Scientist: The target is phosphoheptose isomerase from Cellvibrionales, and the binder is a nanobody.

The target sequence is: MKKIVLSHFNQSVQAKEISAPILAPQIVSAGQKVVEQLLKGYKVLSCGNGLAGYMANIITEALLLQYELERPGLPAICLNESGILTSICHRDGKSQLFSKQISALGQSGDLLIIFSSGTNPSNLVQAIQAAHDKSMEIIALTGKGDTDLSALLNNEDIELRIEHNDVHQISELQMLSVFCLCELIDKQLFGGES

The starting nanobody is: QVQLVESGGGLVQAGGSLRLSCAVSGRTSSFYFFGWFRQAPGKEREFVAGINARSGYTYVADSAKGRFTISRDNAKNSVYLQMDSLKPEDTALYYCAARDLRKFPISVSEENFDYWGQGTQVTVSS

Structure prediction before any mutation:
């Protein structure tokens, strides 16, 4: 039993060591992009399926309320409200869960942050397409298997790609990336230690 | 009350450089984001560049990116706009402005800035 727990810790350490030099510059770029779009007066939309949907909620809560320092709320909406998702699923089908909302809420210059666990989901493919149709920009947190999502991103979009197949390791690194982003955004917009 | 006084405007040839200064005085107890705006004749006032006085973060509008640099001197309580590779399209009245970092909205729209200078004229000849 103890060996199982230690193995998970060891896998987590290894994944972070491999990913850190690849993700760090992209996380910095993503934080700068979020700050730039917020200063231009745009908002953040976020979404993800299942476990990744919780990551979308976490970054939305941190923006809308605060991460650590007390400051004004930042405009962010998470597209994972359950009543809306079940209604869209019933009326339009599961592929449109996020794209339907993006088409209604998205405006040119808005930022879409998507979280994917490496499963290449069709509803996130359609979310990217809907965001581009609205002239939005995208930050995509992805896993190794998200090849169709990666292929849809353009030069203005930013991918935080985790080269891993295990959904739990991907999720841990996505959470760490969210904490890094939140700190970078707050420091740039509101100050802190320089 | 914050008071802002611009200086350093003038006539310059295309491709030249100019440095604008904004002297900041008065009440300093609030957190500020300092911005440069410009207004060409017959056009709306537009954001050019800004600096967060606490974090040192700088933001430059797309029209000026790569050509203009904003900086701040805490000792002199001044904000500077270095303008390089000037174009005739940069001809405008340039204003220094300040926004309280704790106020919403945080965007760089002119209506979010509470304090304004009188402006300094920049003219770029072809």
């Amino acid at each position: 039993m103890k060996k199982i727990v230690l193995s998970h810790f060891n896998q987590s350490v290894q994944a972070k060591e491999i990913s850190a030099p690849i993700l760090a510059p992209q996380i910095v770029s993503a934080g700068q992009k979020v700050v730039e779009q917020l200063l231009k007066g745009y908002k953040v939309l976020s979404c993800g399926n299942g476990l990744a949907g919780y990551m979308a909620n976490i970054i939305t809560e941190a923006l809308l309320l605060q991460y650590e320092l007390e400051r004004p709320g930042l405009p962010a909406i998470c597209l994972n409200e359950s009543g809306i998702l079940t209604s869209i699923c019933h009326r339009d089908g599961k592929s449109q869960l996020f794209s339907k909302q993006i088409s209604a809420l998205g405006q040119s210059g808005d930022l879409l942050i998507i979280f994917s666990s490496g499963t290449n989901p069709s509803n996130l493919v359609q979310a990217i397409q809907a965001a581009h149709d609205k002239s939005m920009e995208i930050i995509a947190l992805t896993g190794k298997g998200d090849t169709d999502l990666s292929a849809l991103l353009n030069n203005e979009d930013i991918e935080l790609r985790i080269e891993h197949n295990d959904v739990h390791q991907i999720s841990e690194l996505q959470m760490l990336s969210v904490f890094c982003l939140c700190e970078l955004i707050d420091k740039q917009l509101f100050g802190g230690e320089s | 009350q914050v008071q802002l006084v611009e200086s350093g405007g003038g006539l310059v040839q295309a491709g030249g450089s100019l440095r604008l200064s904004c002297a900041v005085s008065g009440r300093t107890s609030s957190f500020y984001f300092f911005g440069w705006f410009r207004q060409a004749p017959g056009k709306e006032r537009e954001f050019v560049a800004g600096i967060n006085a606490r974090s040192g973060y700088t933001y430059v509008a797309d029209s000026a990116k790569g050509r203009f640099t904003i900086s701040r001197d805490n000792a002199k309580n001044s904000v500077y706009l270095q303008m390089d590779s000037l174009k005739p399209e940069d001809t405008a009245l340039y204003y220094c402005a300040a926004r309280d970092l704790r106020k919403f909205p945080i965007s760089v729209s002119e209506e979010n800035f509470d304090y304004w200078g009188q402006g300094t004229q920049v003219t770029v000849s072809s």

Where do they meet?

Colleague: The target site spans a helical stretch with Val35, Glu36, Leu38, Leu39 and Lys40, another with Gln188, Leu189 and Phe190, and loop residues including Pro72, Leu74 and Gly191. The nanobody initially engages it mainly through CDR2 and CDR3. Numbering runs sequentially along each chain, without an antibody scheme. All structures are predicted, and the outcomes are computed from their interfaces rather than measured.

Scientist: Each step modifies the best design so far, the parent sequence. What does N52R/K103V do?

Colleague: Predicted affinity falls sharply, so the parent sequence stays. In CDR2, Asn52 hydrogen-bonds to the backbone of target Gln188 and Leu189, while Lys103 in CDR3 only grazes target Pro72. The variant cannot be placed reliably. Arginine may be too long for position 52, though the changes are not separated.

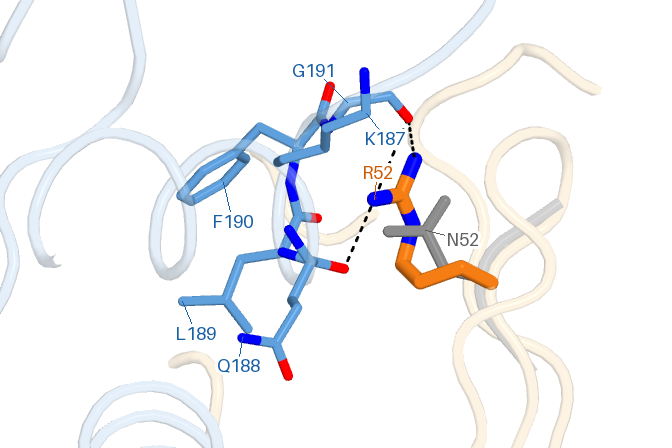
N52R is shown near target Gln188 and Leu189, with the old side chain gray, the new one orange and target residues blue. Only one of the repeated predictions is pictured each time, with dashes for its possible hydrogen bonds; the text follows the consensus of the predictions, so the two can differ.

Scientist: What about S55R/L101I/K103R?

Colleague: It underperforms in silico and is dropped. Ser55 in CDR2 hydrogen-bonds to the backbone of target Gln188, whereas the two CDR3 residues make only slight contact. Without a trustworthy model of the variant, its new contacts are unknown.

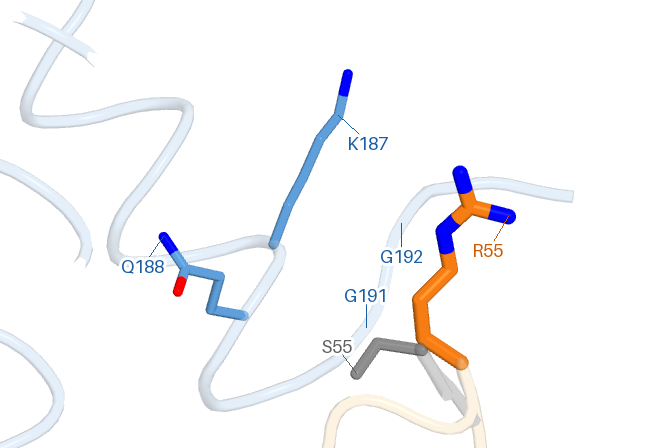
S55R is shown beside target Lys187, Gln188 and Gly191.

Scientist: How does R54Y/S55M/F104Y fare?

Colleague: It is expected to be a weaker binder. In the parent sequence, which stays, Arg54 in CDR2 rests on target Gly191 and Phe104 in CDR3 on target Pro72. Methionine removes the hydroxyl of binder Ser55, but the new complex is too uncertain to identify a cause.

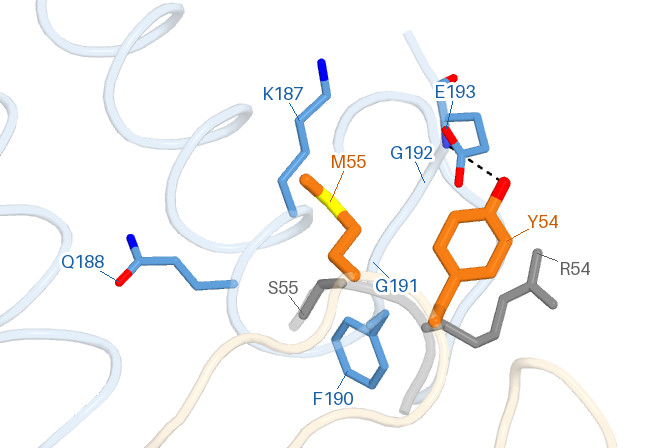
R54Y/S55M is shown with target Gln188, Phe190 and Gly191.

Scientist: And N52I/D100I/S107A?

Colleague: Predicted affinity rises, and this becomes the parent sequence. Ile52 trades asparagine's hydrogen bonds for packing against target Leu189, a plausible hydrophobic match. In CDR3, position 100 still lacks a steady contact and position 107 remains marginal.

Elsewhere, binder Tyr32 gains a hydrogen bond to the backbone of target Leu189 and contact with Phe190. Binder Leu101 settles against target Pro72, while binder Ile106 loses target Phe190. No single change can take the credit.

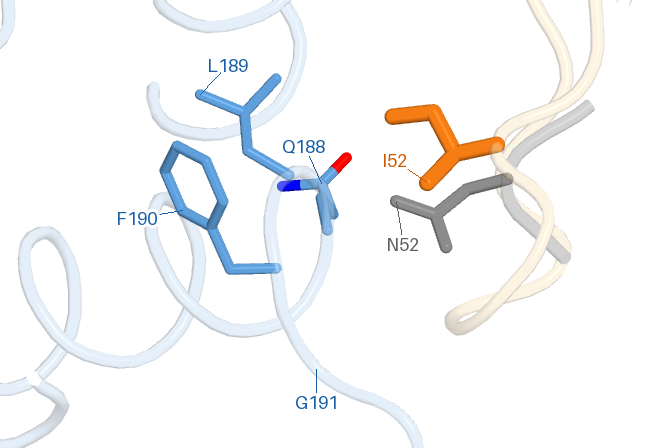
N52I is shown with target Gln188, Leu189 and Phe190.

Scientist: What happens with I106V alone?

Colleague: Predicted affinity is about level, and isoleucine stays. This CDR3 residue lies against target Leu38, Leu39, Leu74 and Leu189. Valine, one carbon smaller, keeps Leu74 and picks up Phe190. Binder Tyr32 adds packing against target Leu189, while binder Ser55 loses a backbone hydrogen bond with target Gly191. The gains and losses may cancel.

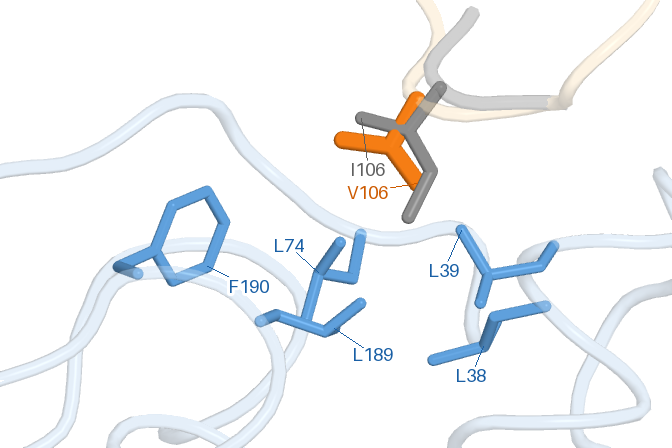
I106V is shown among target Leu38, Leu39, Leu74, Leu189 and Phe190.

Scientist: How does Y32R/R54E compare?

Colleague: It is far inferior by the score and is discarded. Tyr32 in CDR1 engages target Leu189 and Phe190, and binder Arg54 lies along target Gly191 and Gly192. No dependable arrangement emerges for the variant. Losing the aromatic ring or reversing the charge at 54 could each contribute.

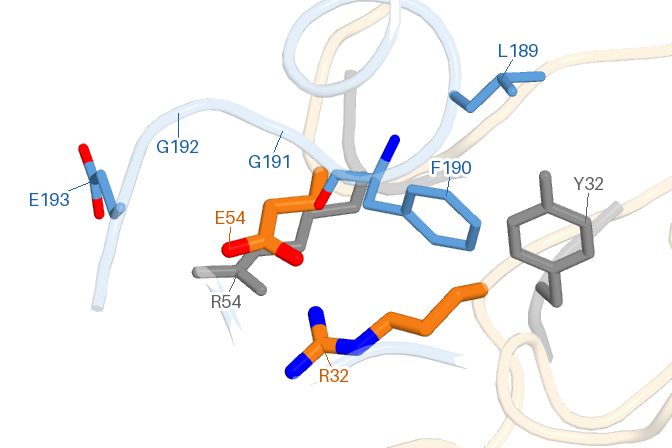
Y32R/R54E is shown near target Leu189, Phe190, Gly191 and Glu193.

Scientist: What comes of Y32W/F33M?

Colleague: It outperforms the parent sequence in silico, and both CDR1 changes carry forward. Trp32 keeps the hydrogen bond to the backbone of target Leu189 and the packing against Phe190. Like tyrosine, tryptophan combines an aromatic surface with a hydrogen-bond donor, and its larger ring may fit better. Met33 gives up phenylalanine's contact with target Leu39, so the contacts alone do not explain the gain.

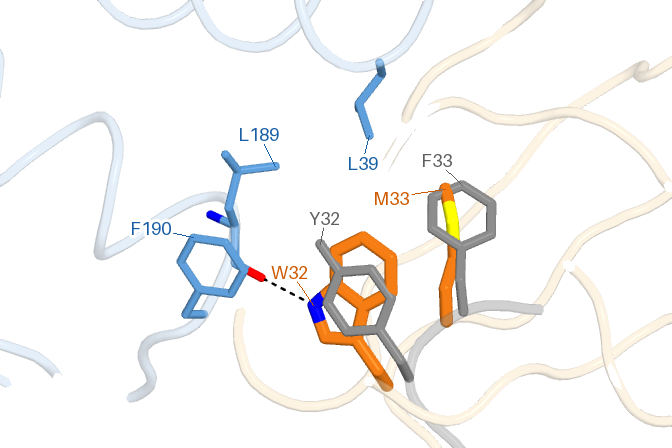
Y32W/F33M is shown with target Leu39, Leu189 and Phe190.

Scientist: What does I52R/S55Q/Y57N give?

Colleague: It is expected to be a much weaker binder and is set aside. It replaces Ile52 on target Leu189, Ser55 on target Gln188 and Gly191, and Tyr57 on target Val35, Leu39 and Gln188. The variant's placement is uncertain, but stripping hydrophobic surface from CDR2 is a plausible cost.

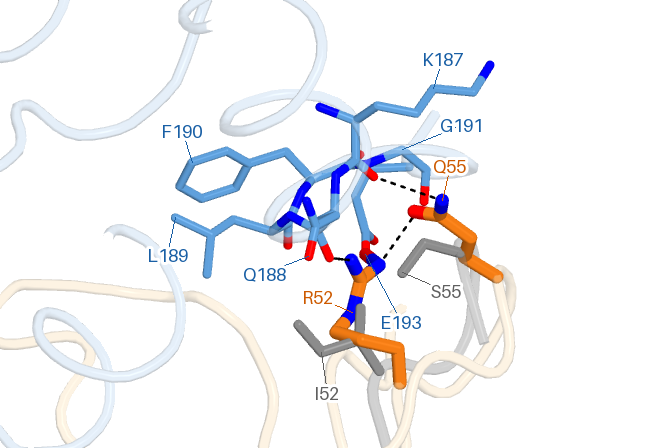
I52R/S55Q is shown beside target Gln188, Leu189 and Gly191.

Scientist: And F104R by itself?

Colleague: It is superior by the score and joins the parent sequence. Binder Phe104 now only brushes target Gly73 and Pro75, and arginine makes no steady contact. A charged side chain may suit this peripheral position better than a poorly buried ring, but no new contact accounts for the result.

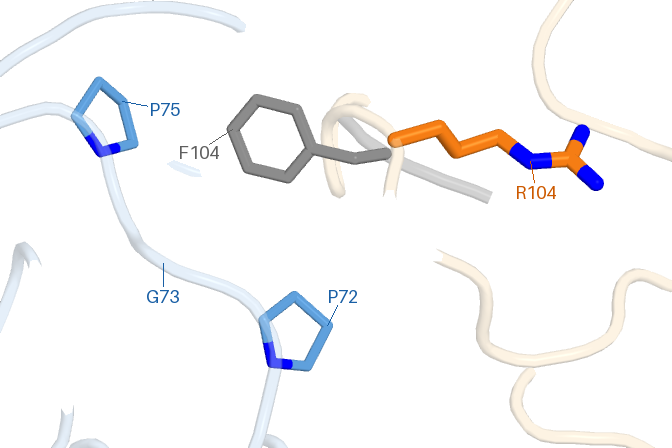
F104R is shown near target Pro72, Gly73 and Pro75.

Scientist: Where does Y57F/I106A lead?

Colleague: Predicted affinity falls, so neither change is kept. Phe57 retains tyrosine's partners and adds target Gln32, but Ala106 scarcely reaches the target leucines that isoleucine covers. The salt bridge from framework Lys65 to target Glu36 also disappears. Underfilling the leucine patch seems a likely cause, although it is not isolated.

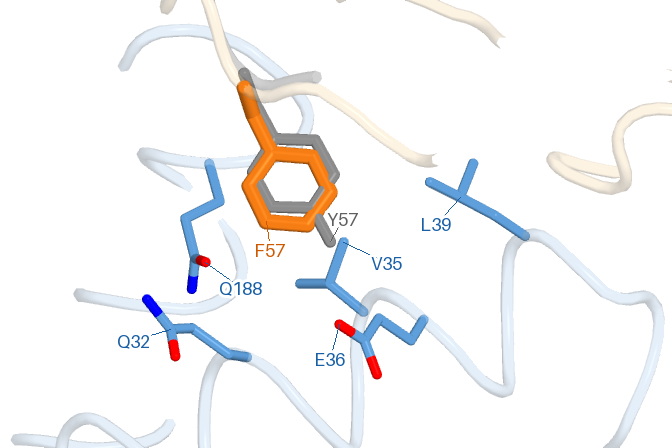
Y57F is shown with target Gln32, Val35, Leu39 and Gln188.

Scientist: What is the effect of W32M/R54K/Y57P?

Colleague: It underperforms badly in silico, leaving the parent sequence in place. Met32 still meets target Phe190 but loses the hydrogen bond to Leu189. Lys54 only skims the target glycines, and Pro57 loses target Val35 and Leu39 while hardly reaching Gln188. Proline also restricts the backbone, so several penalties may add up.

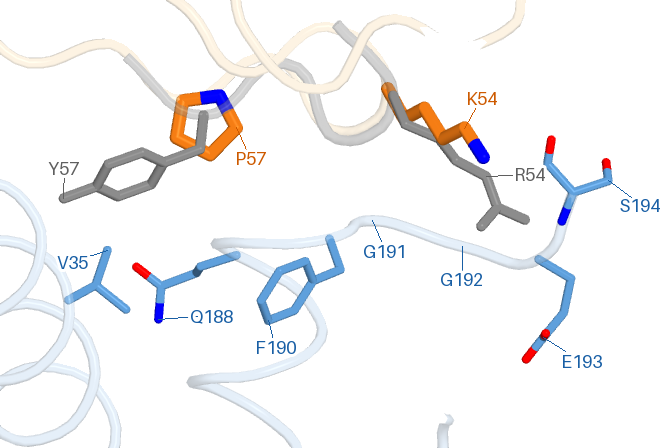
R54K/Y57P is shown with target Val35, Gln188, Gly191 and Gly192.

Scientist: How about I52T/Y57F/I106V?

Colleague: It is inferior by the score and is not adopted. Phe57 preserves the ring's contacts, but Thr52 makes only glancing contact with target Leu189, and Val106 loses target Leu39 and Leu189. Binder Lys65 again loses its salt bridge. Since I106V alone is about neutral in an earlier parent sequence, thinner packing at 52, or at both positions, may be responsible.

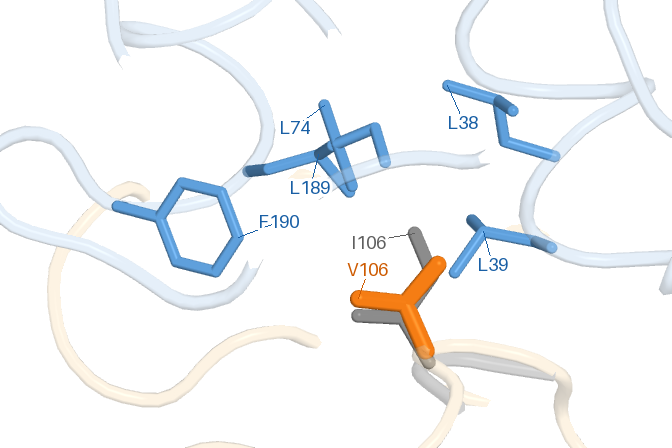
I106V is shown with target Leu38, Leu39, Leu74 and Leu189.

Scientist: What happens with S55A/Y57F/Y59V?

Colleague: It is expected to be a stronger binder and becomes the parent sequence. Ala55 gives up serine's hydrogen bonds but stays against target Gln188. Phe57 adds target Gln32 and Glu36 to the ring's contacts. Val59, also in CDR2, keeps target Leu39 and Lys40 but releases Glu36.

Framework Asp62 is no longer near the like-charged target Glu36, although binder Lys65 now approaches target Lys40. Smaller neighbors may let the ring settle more fully on the helix.

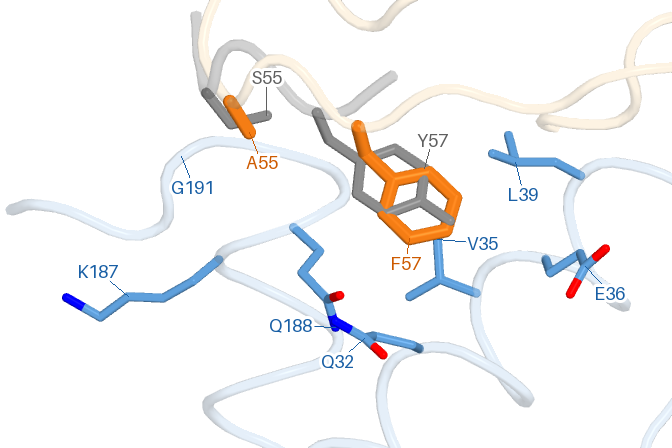
S55A/Y57F is shown with target Gln32, Val35, Glu36, Leu39 and Gln188.

Scientist: What does F34Y/V59Y do?

Colleague: Predicted affinity falls steeply, and the pair is dropped. Position 34 in CDR1 has no steady target contact with either side chain. Tyr59 meets target Leu39 and Lys40 as valine does, while binder Phe57 loses target Glu36. These modest differences do not explain so large a fall.

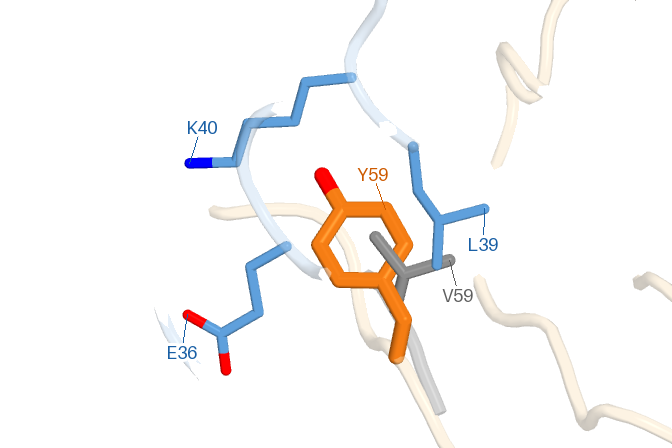
V59Y is shown beside target Glu36, Leu39 and Lys40.

Scientist: And V59Y on its own?

Colleague: It underperforms in silico, so valine stays. Tyr59 gains target Glu36, but binder Phe57 loses both that residue and target Gln32, suggesting that the two rings compete for room. The fall is smaller than in the previous step, which hints that F34Y carries its own cost.

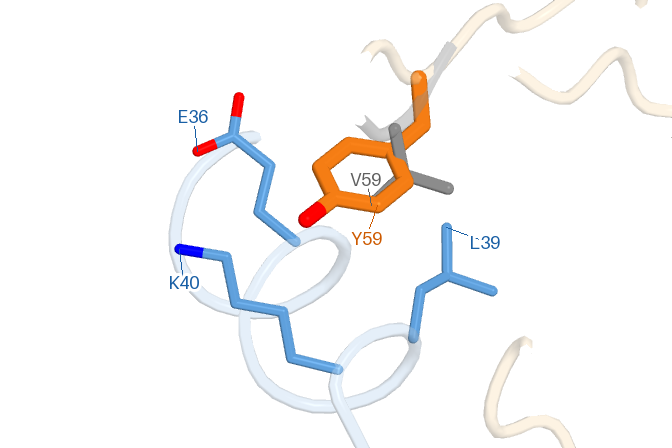
V59Y is shown with target Glu36, Leu39 and Lys40.

Scientist: How does R104F/I106V fare?

Colleague: It is expected to be a weaker binder and is not kept. Either residue at 104 merely grazes target Pro72. Val106 exchanges target Leu39 and Leu189 for Phe190, and binder Met33 gains target Leu39. The earlier single changes point toward the loss of Arg104 as the cost, though they come from different parent sequences.

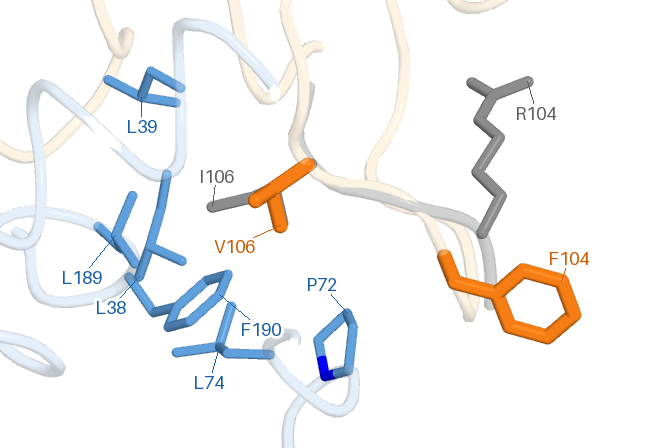
R104F/I106V is shown with target Leu38, Leu39, Pro72 and Leu74.

Scientist: What about V59Y/E110P?

Colleague: It is inferior by the score, and the parent sequence stands. Tyr59 keeps valine's partners, but binder Phe57 again loses target Gln32 and Glu36, and binder Ile52 loses target Leu189. Position 110 in CDR3 has no steady contact before or after, so proline's contribution is unclear.

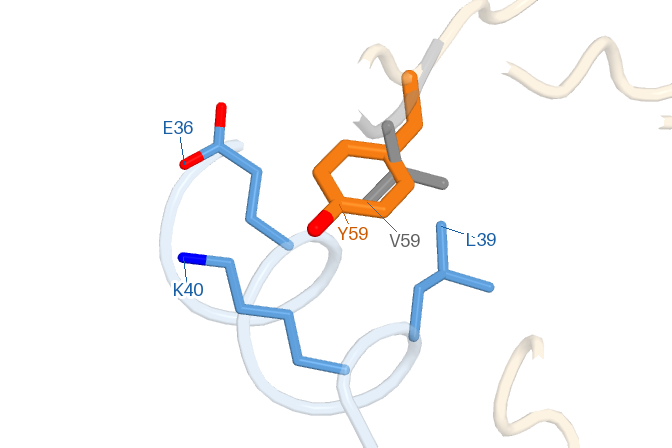
V59Y is shown near target Glu36, Leu39 and Lys40.

Scientist: And I52L?

Colleague: Predicted affinity falls, so isoleucine is retained. Both side chains rest against target Leu189, and the contacts do not distinguish them. Isoleucine branches closer to the backbone, a shape that may fit this spot better.

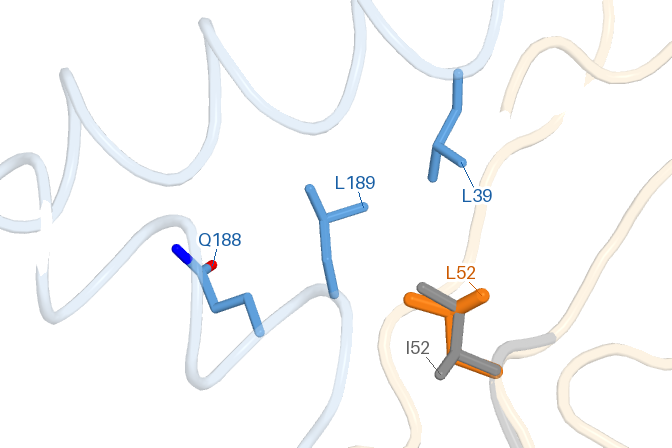
I52L is shown with target Leu39, Gln188 and Leu189.

Scientist: Which design is best overall?

Colleague: The one carrying Y32W/F33M/N52I/S55A/Y57F/Y59V/D100I/F104R/S107A. It is expected to be a much stronger binder than the starting nanobody, and its interface is predicted with confidence.

Its sequence is: QVQLVESGGGLVQAGGSLRLSCAVSGRTSSFWMFGWFRQAPGKEREFVAGIIARAGFTVVADSAKGRFTISRDNAKNSVYLQMDSLKPEDTALYYCAARILRKRPIAVSEENFDYWGQGTQVTVSS

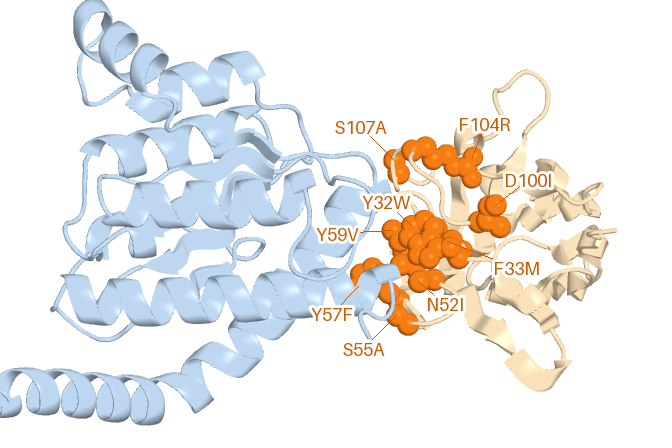
The whole final complex is shown with the target pale blue, the binder pale orange and side chains that differ from the start as orange spheres.

Scientist: So what does this target want from a binder?

Colleague: The predictions favor well-fitted hydrophobic side chains over its leucine-rich surface. Binder Ile106 covers target Leu38, Leu39, Leu74 and Leu189, and binder Ile52 also meets Leu189. At binder position 32, they favor an aromatic donor such as tryptophan, which lies against target Phe190 and bonds to the backbone of Leu189. At 57, they favor a ring across target Val35 and Leu39, with phenylalanine improving the design only in the company of the small Ala55 and Val59.

Around that core, binder Val108 keeps a backbone hydrogen bond with target Leu39, and binder Arg54 rests on target Gly191. Framework Asp62 and Lys65 form salt bridges with target Lys40 and Glu36, respectively. At the peripheral position 104, arginine is preferred to phenylalanine.

The predictions argue directly against leucine at 52, and against tyrosine at 59 beside Phe57. They also disfavor designs with arginine or threonine at 52, long side chains at 55, alanine at 106, or no ring at 32 or 57, though that evidence comes only from combined changes.